# Antibody mutations at the edge of the NapD sheet

A glutamate on a strand of the Cereibacter chaperone NapD puts a negative charge amid a site otherwise rich in small and nonpolar side chains. The binder is an antibody Fv, numbered sequentially along each chain. All structures and binding effects here are computed predictions, not measurements.

Target: MREPEAHISSAILRVRPGEEAAVVRRVMAVPGCEVAAAGEGRLVVLIETESRGATGAALTELTLLEGVHSACMVYEQVEALKTLGEKA

Starting Fv: VH: EVQLEESGPELVKPGASVKISCKASGYTFTSSRMNWLRQKPGQGLEWIGWVVLGATEYNEKFKDKATLTADTSSSIVYMHLSSLTSDDNAVYFCTRTSKIRSVDYWGEGTLLTVSS VL: DILMTQTPLSLPVSLGDQASISCRSSQSLLYSNGNNYLEWYLQKPGQSPTLLIYKGSNRYSGVPDRFSGSGSGTDFTLKISRVEAEDLGVYYCFQNFPSTSTFGAGTKLEVK

Here is the predicted structure of the unmutated complex.
């Protein structure tokens, strides 16, 4: 059995300039996704999943959102779930 | 050392409006979803809504009562409450939602008193 | 809207007892990524609430190991193995799924 993990990724979504806020709302409705930055037709989206396969599925879901032209993963980190709330 | 510093207590008359502020420090302001909540005397917590990067979402109960805005250059979130009545007497908290979608920091609360 | 039902609403205990608080949601809080978007908060008298448990079962930094969260989907439990005086206050469950949020009504943990 696998131990529980968090796959933390970031992606850049390309959207029509001026529509960022509407797309932010749609991204926020995708569980595991948060928007970290928006502007000039781009969103930086943080994606938390349990596996690389689930990360791929989340990216696909993001590309299918109304107003999203593309989504490109730019970073991935894997971390055990129980350590996300712990201090170093 | 994340800090959420709310504006001070407000005493207002029925029918008035008020704008409560929350100054954030100790983190990258735009990277976190900011919330407003309220707690009426002796009662539980109610989520009002959030704001992040120009987007907002509201509890349906508060859509005609509250308006949330943010000034990213000063790292301040605002909540405008309109048409106040004694039903709006409460402590109002600003909070931060972390990247793990948990509310991890809370302001001290702003006491709002609407005099009858 | 997702309804969050806490039981009991008041839980009188003797110090040193085990306490157990239930939270049920009207919809599943388990997403396909394997996470339950359910949190537990403690509000001590005269203070702002503080985070205890996130994602159903993970203790937040600095939370003593006598606190444990369990459950999945629609049914969640917070347990305190040995209640201390500093644990007294009101406990809230909170859902953050998908884009809106709801608190439970709260459970007051108090001395008998």
């Amino acid at each position: 059995m696998r131990e529980p993990e968090a796959h933390i990724s970031s992606a850049i979504l390309r959207v029509r300039p001026g529509e960022e806020a509407a797309v932010v709302r749609r991204v926020m409705a995708v569980p595991g996704c948060e928007v970290a930055a928006a502007g000039e037709g781009r969103l930086v989206v943080l994606i938390e999943t349990e596996s690389r396969g689930a990360t791929g599925a989340a990216l696909t879901e993001l590309t299918l959102l109304e107003g999203v032209h593309s989504a490109c993963m730019v970073y991935e980190q894997v971390e055990a779930l129980k350590t996300l709330g712990e201090k170093a | 050392e994340v800090q959420l510093e709310e504006s001070g207590p407000e005493l207002v008359k029925p029918g008035a409006s008020v704008k409560i502020s929350c100054k954030a420090s100790g983190y990258t302001f735009t990277s976190s979803r900011m919330n407003w909540l309220r707690q009426k005397p002796g009662q539980g917590l109610e989520w009002i809504g959030w704001v992040v990067l120009g987007a907002t979402e509201y509890n349906e109960k508060f859509k005609d009562k509250a308006t949330l805005t943010a000034d990213t250059s000063s790292s301040i979130v605002y909540m405008h409450l309109s048409s106040l009545t004694s039903d709006d007497n409460a402590v109002y908290f600003c909070t931060r939602t972390s990247k793990i979608r948990s509310v991890d920091y809370w302001g001290e609360g702003t006491l709002l008193t609407v005099s009858s | 809207d997702i309804l969050m039902t806490q039981t009991p609403l008041s839980l009188p205990v003797s110090l040193g007892d085990q306490a157990s608080i239930s939270c049920r949601s009207s919809q599943s809080l388990l997403y396909s990524n394997g996470n339950n978007y359910l949190e537990w908060y403690l509000q001590k008298p005269g203070q702002s609430p503080t985070l205890l448990i996130y994602k159903g079962s993970n203790r937040y930094s600095g939370v003593p190991d006598r606190f444990s969260g369990s459950g999945s989907g629609t049914d969640f439990t917070l347990k305190i193995s040995r209640v201390e005086a500093e644990d007294l206050g009101v406990y809230y469950c909170f859902q953050n799924f998908p884009s809106t949020s709801t608190f439970g009504a709260g459970t007051k943990l108090e001395v008998k």

That glutamate, target E34, initially forms salt bridges with heavy R33 and R101. Heavy CDR-H2 meets the target helix bearing V24, R25 and M28, while the light chain covers the target's P31 loop and reaches G85. Each mutant is compared with the parent sequence, the best design up to that point.

## 1. Heavy R33V/L53I

Heavy R33 pairs with target E34 and rests against M28; heavy L53 covers target V35, A37 and A38. Predicted affinity is about unchanged, and the parent sequence stays. The Fv docks differently, with heavy V33 against target A37 and heavy I53 lacking steady contact, so the tie says little about the original salt bridge.

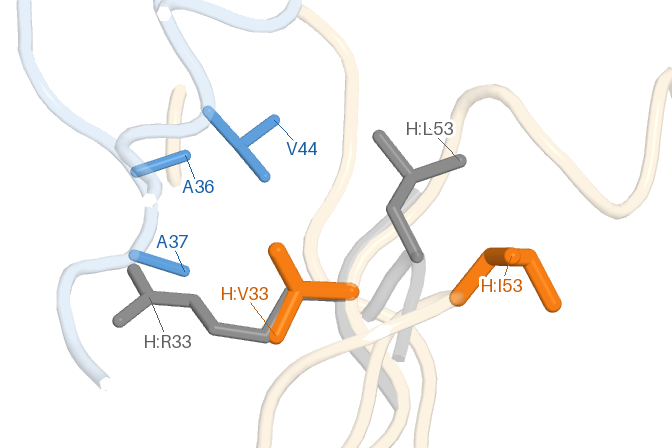
Heavy R33V/L53I near target A36, A37 and V44, with the old binder laid onto the new pose (old side chains gray, new orange, target blue). Only one of the repeated predictions is pictured each time, with dashes for its possible hydrogen bonds; the text counts only contacts that most of the models share.

## 2. Heavy L53I/R101K

Heavy L53 lies along target V35, A37 and A38, while heavy R101 binds the target's E34 carboxylate and C33 backbone. This mutant comes out behind in the prediction and is dropped. No reliable pose emerges. Lysine keeps the charge but lacks arginine's branched hydrogen-bonding head, which may matter.

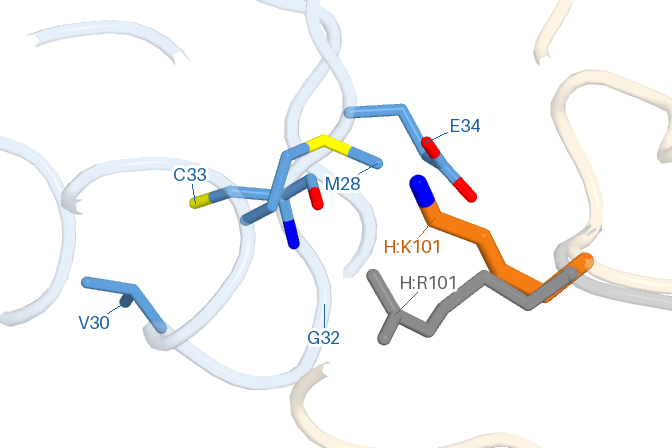
Heavy R101K laid onto the earlier pose, near target G32, C33 and E34.

## 3. Heavy K99R/D104F

In CDR-H3, heavy K99 only grazes target E34, L46 and E48, and heavy D104 has no steady contact. The pair is expected to enhance affinity and enters the parent sequence.

Heavy R99 hydrogen-bonds to the target's M28 backbone, meets P31 and uses its own backbone to bind E34. Heavy S98 also engages target E34, while heavy R101 loses its salt bridge. Arginine's reach may help, but heavy F104, though uninvolved in contacts, removes a negative charge from a loop facing an acidic surface.

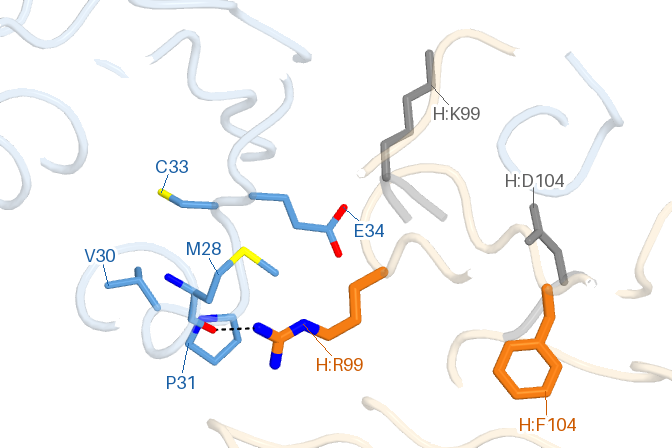
Heavy K99R/D104F near target M28, P31 and E34, with the old binder laid onto the new pose.

## 4. Light Y31E/N58L

Light Y31 sits against target P31, and light N58 brushes target L81 and K82. The modelled interaction gets weaker, so neither mutation is kept. Light E31 still touches the proline and hydrogen-bonds to the target's G32 backbone, while light L58 meets target L81. These contacts may not repay the loss of an aromatic ring, a good partner for proline.

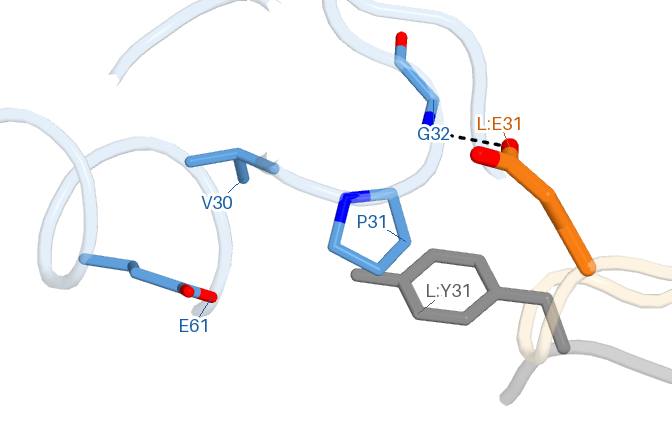
Light Y31E beside target V30, P31, G32 and E61.

## 5. Light S32G/Y60T

Light S32 skims target E50, and light Y60 leans on target G85. The prediction is essentially level, leaving the parent sequence in place. Light G32 remains marginal and light T60 meets target K87 instead, suggesting tolerance for smaller residues at these edges.

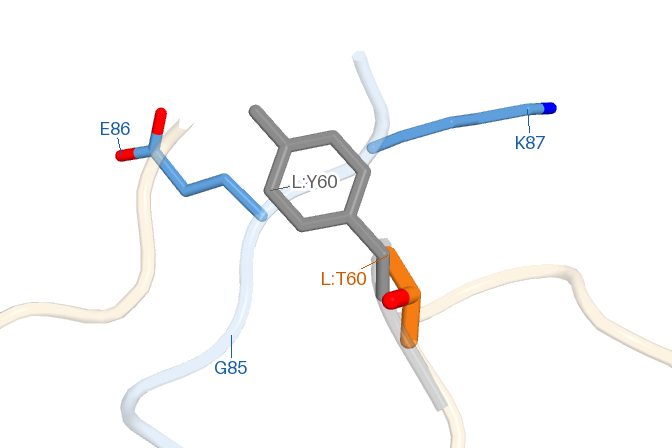
Light Y60T beside target G85, E86 and K87.

## 6. Light S32Y/Y37F

Light S32 has only slight contact with target E50, whereas light Y37 lies against target P31. The result is a large predicted loss, and the mutant is discarded. Light F37 keeps the proline contact, but the pose shifts and light Y32 grazes the target helix from A54 to E61. Added bulk could be responsible, as could losing the light Y37 hydroxyl, which binds the target's G32 backbone in the starting model.

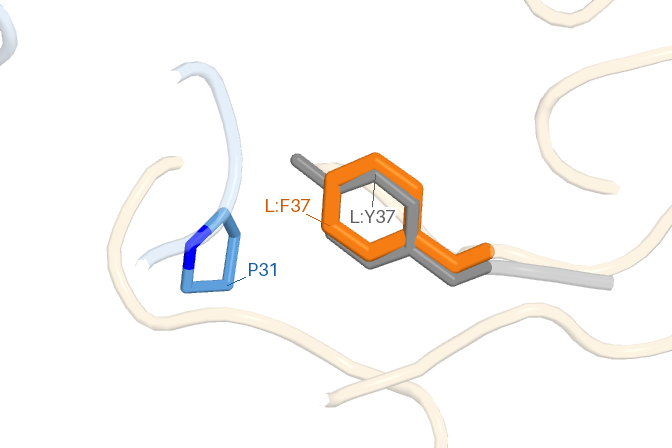
Light Y37F at target P31, with the old binder laid onto the new pose.

## 7. Heavy I100Y and light Y54E

Heavy I100 nestles among target I8, G32 to E34 and L46 to E48. Light Y54, a framework residue, hydrogen-bonds to the target backbone at L81, K82, L84 and G85. The combination is computed to be unfavorable and is set aside. In a shifted pose, heavy Y100 retains only target E48 and light E54 disengages. The ring may fit the sheet poorly, and glutamate cannot replace tyrosine's hydrogen bonds to backbone carbonyls.

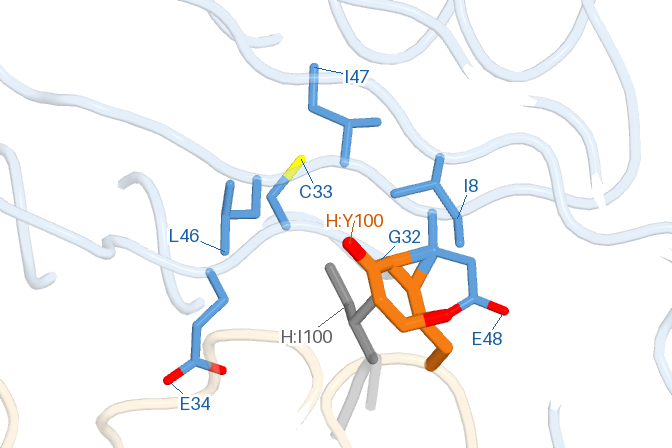
Heavy I100Y among target I8, E34, L46 and E48.

## 8. Heavy S102L and light N33H

Heavy S102 is loosely near target L84 and G85, and light N33 near target G32 and E48 to E50. This mutant comes out ahead in the prediction and becomes the parent sequence. Heavy L102 now presses against target L84, a plausible hydrophobic benefit, while light H33 only brushes target E50. The heavy I100 backbone also binds target E34, and light Y37 the target's G32 backbone, so credit cannot be assigned to either mutation.

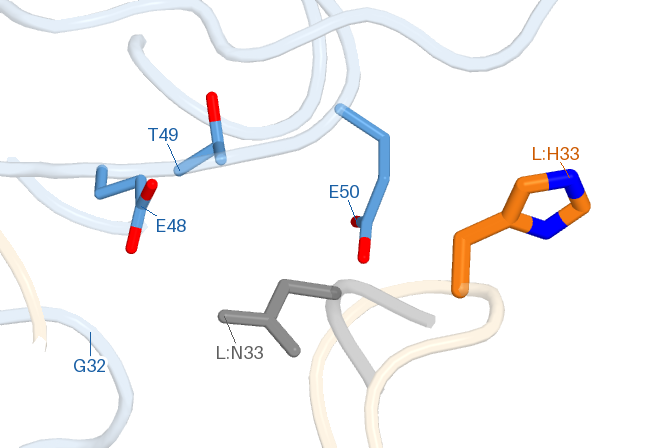
Light N33H near target G32, E48, T49 and E50.

## 9. Heavy A55F and light Y31T

Heavy A55 fits against target A21 and V24; light Y31 covers target P31. Together the mutations are expected to reduce affinity sharply, and neither is retained. Heavy F55 additionally reaches target A38 and light T31 still touches the proline, but the pose moves and heavy S98, R99 and I100 lose their hydrogen bonds to target E34. The phenylalanine may push CDR-H3 out of position, or the missing tyrosine may loosen the fit.

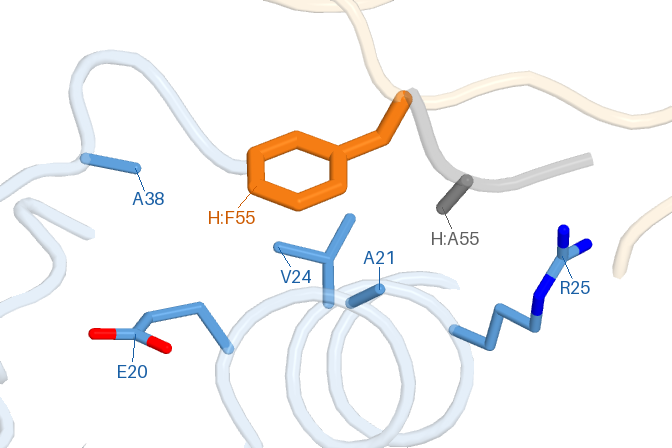
Heavy A55F near target A21, V24, R25 and A38.

## 10. Heavy T56M/R99G

Both original residues hydrogen-bond through their backbones, heavy T56 to target R25 and heavy R99 to target E34. A predicted loss follows, and the parent sequence stands. Heavy M56 preserves its bond, but heavy G99 merely grazes target L46, and target E34 trades its CDR-H3 hydrogen bonds for one with heavy S31. Glycine's flexibility may unsettle the loop.

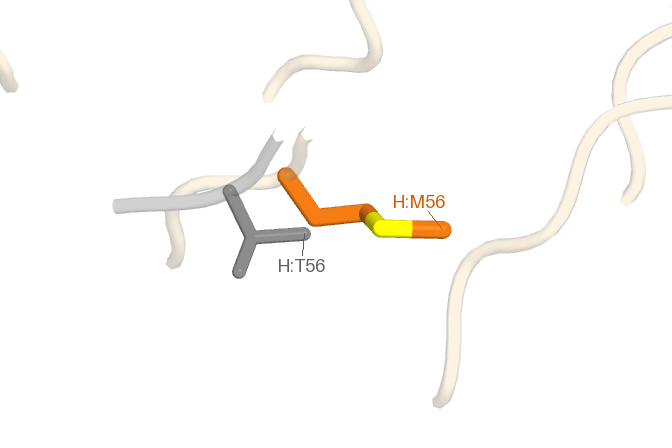
Heavy T56M, with no target residue close enough to draw.

## 11. Heavy I100Y/L102I

Heavy I100 contacts target E34 and L46 to E48, while heavy L102 touches target L84. The mutant falls behind in the prediction and is not kept. Heavy I102 holds the same contact, but heavy Y100 leaves target E34 and L46 for I8, L84 and a hydrogen bond with E79. As in mutant 7, tyrosine seems unable to occupy isoleucine's place.

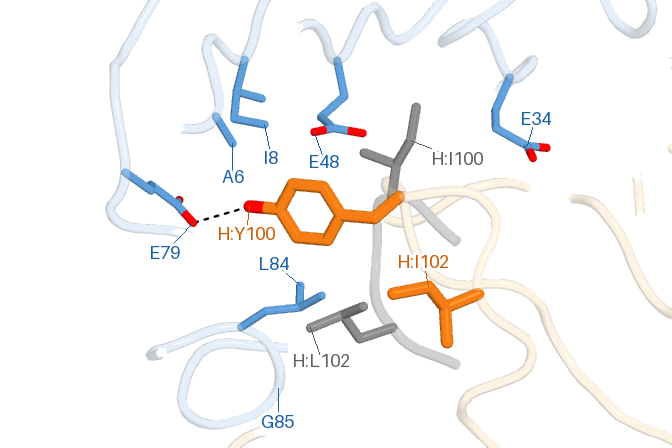
Heavy I100Y/L102I near target I8, E34, E48, E79 and L84.

## 12. Heavy S31V and light G56A

Heavy S31 adjoins target A36, and light G56 makes no lasting contact. The modelled interaction gets stronger, and both mutations carry forward. Heavy V31 lies against target V35 and A36 and forms a backbone-to-backbone hydrogen bond with A36, while heavy L53 releases that strand. Valine's nonpolar surface and preference for extended backbones probably suit this spot, although light A56 could contribute indirectly.

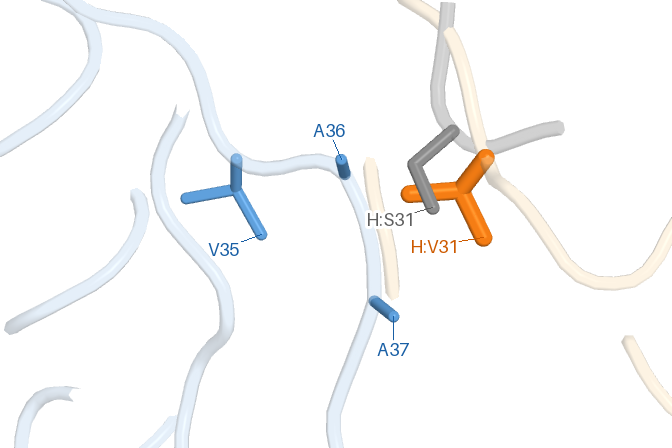
Heavy S31V beside target V35, A36 and A37.

## 13. Heavy T30E/R101H

Heavy T30 is just within reach of target A36, and heavy R101 rests on target L46. The pair is computed to be strongly unfavorable and is dropped. Neither new residue holds a contact, and heavy V31 loses target V35. Histidine is shorter than arginine and mostly neutral, while the added glutamate may be repelled by this acidic surface.

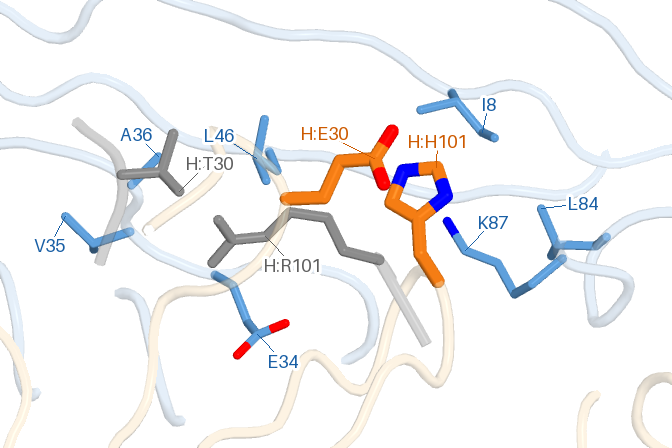
Heavy T30E/R101H near target E34, V35, A36 and L46.

## 14. Heavy V31I/R101I

Heavy V31 holds target V35 and A36, including the backbone hydrogen bond, and heavy R101 touches target L46. Affinity is expected to fall, so the parent sequence remains. Both isoleucines make only glancing contact, and the backbone bond disappears. Heavy position 31 may have little spare room, and a nonpolar side chain alone does not appear to replace arginine.

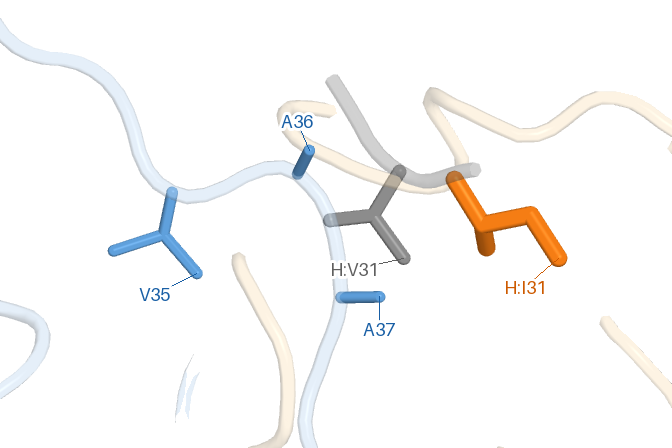
Heavy V31I beside target V35, A36 and A37.

## 15. Light N96T/P98T

In CDR-L3, light N96 has no steady partner and light P98 touches target A29. The change yields a predicted gain and joins the parent sequence. Neither threonine makes a lasting contact, so direct interactions do not explain it. Removing proline may let neighboring loops settle: light Y31 extends over target V30 and G32, and heavy R99 binds the target's P31 backbone, though heavy L102 loses its contacts.

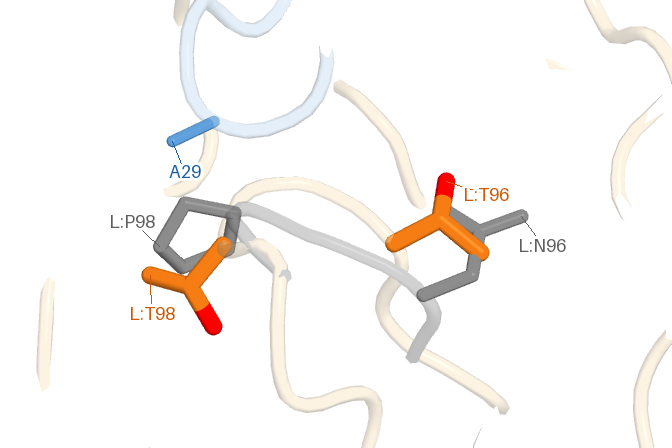
Light N96T/P98T near target A29.

## 16. Heavy T56K and light Y37A

The heavy T56 backbone binds target R25, and light Y37 flanks target P31. The modelled interaction gets much weaker, and the mutant is discarded. Heavy K56 keeps the backbone bond, but light A37 loses the proline, and the salt bridge between heavy R101 and target E34, present again in the parent sequence, breaks. Removing the ring probably leaves a gap; lysine near target R25 may add repulsion.

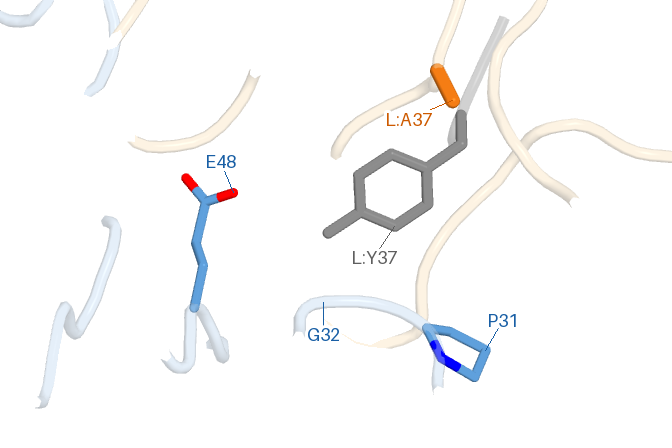
Light Y37A near target P31, G32 and E48.

## 17. Heavy E57D/R101D

Heavy E57 forms a salt bridge with target R25, and heavy R101 forms one with target E34 while touching L46. This mutant comes out far behind in the prediction and is not adopted. Heavy D57 keeps its bridge, whereas heavy D101 loses steady contact. Reversing the charge opposite target E34 is the likelier cause.

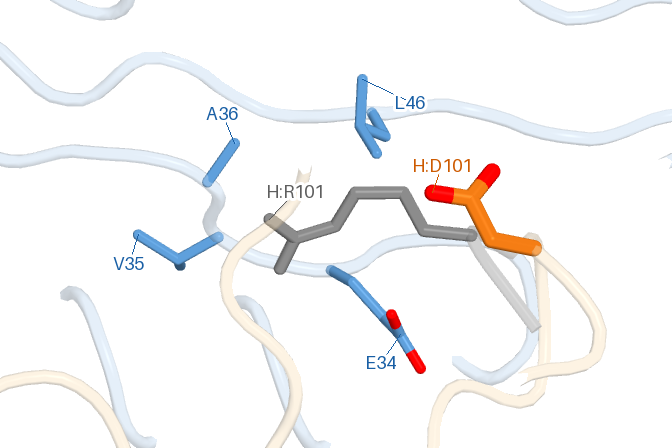
Heavy R101D near target E34, V35, A36 and L46.

## What the predictions favor

The best design is mutant 15, which carries heavy S31V/K99R/S102L/D104F and light N33H/G56A/N96T/P98T. It has a confidently modelled interface and a large predicted gain over the start.

Final Fv: VH: EVQLEESGPELVKPGASVKISCKASGYTFTVSRMNWLRQKPGQGLEWIGWVVLGATEYNEKFKDKATLTADTSSSIVYMHLSSLTSDDNAVYFCTRTSRIRLVFYWGEGTLLTVSS VL: DILMTQTPLSLPVSLGDQASISCRSSQSLLYSHGNNYLEWYLQKPGQSPTLLIYKASNRYSGVPDRFSGSGSGTDFTLKISRVEAEDLGVYYCFQTFTSTSTFGAGTKLEVK

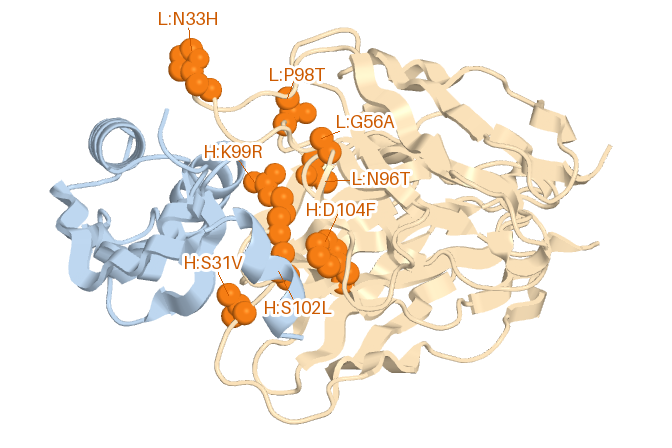
The final complex, with the target pale blue, the binder pale orange and side chains that differ from the start as orange spheres.

Since mutations come in pairs, individual preferences remain inferences. At the target's sheet, the predictions favor a branched aliphatic heavy I100 against I8, L46 and I47, with heavy R101 and S98 engaging E34. Heavy R99 supplies a long hydrogen-bond donor for the nearby loop backbone, and a compact heavy V31 pairs with the strand at target A36.

Target P31 is best served by aromatic rings: light Y31, Y37 and F97. The target's V24 and M28 take nonpolar contact from heavy W50, V52 and a small A55. Complementary charges complete the interface, with heavy E57 opposite target R25 and light K55 opposite target E48.

The predictions argue against replacing heavy R101, especially with an acid, and against tyrosine at heavy 100 or glycine at heavy 99. They also discourage giving up the light tyrosines at 31, 37 and 54, or adding large rings at heavy 55 and light 32.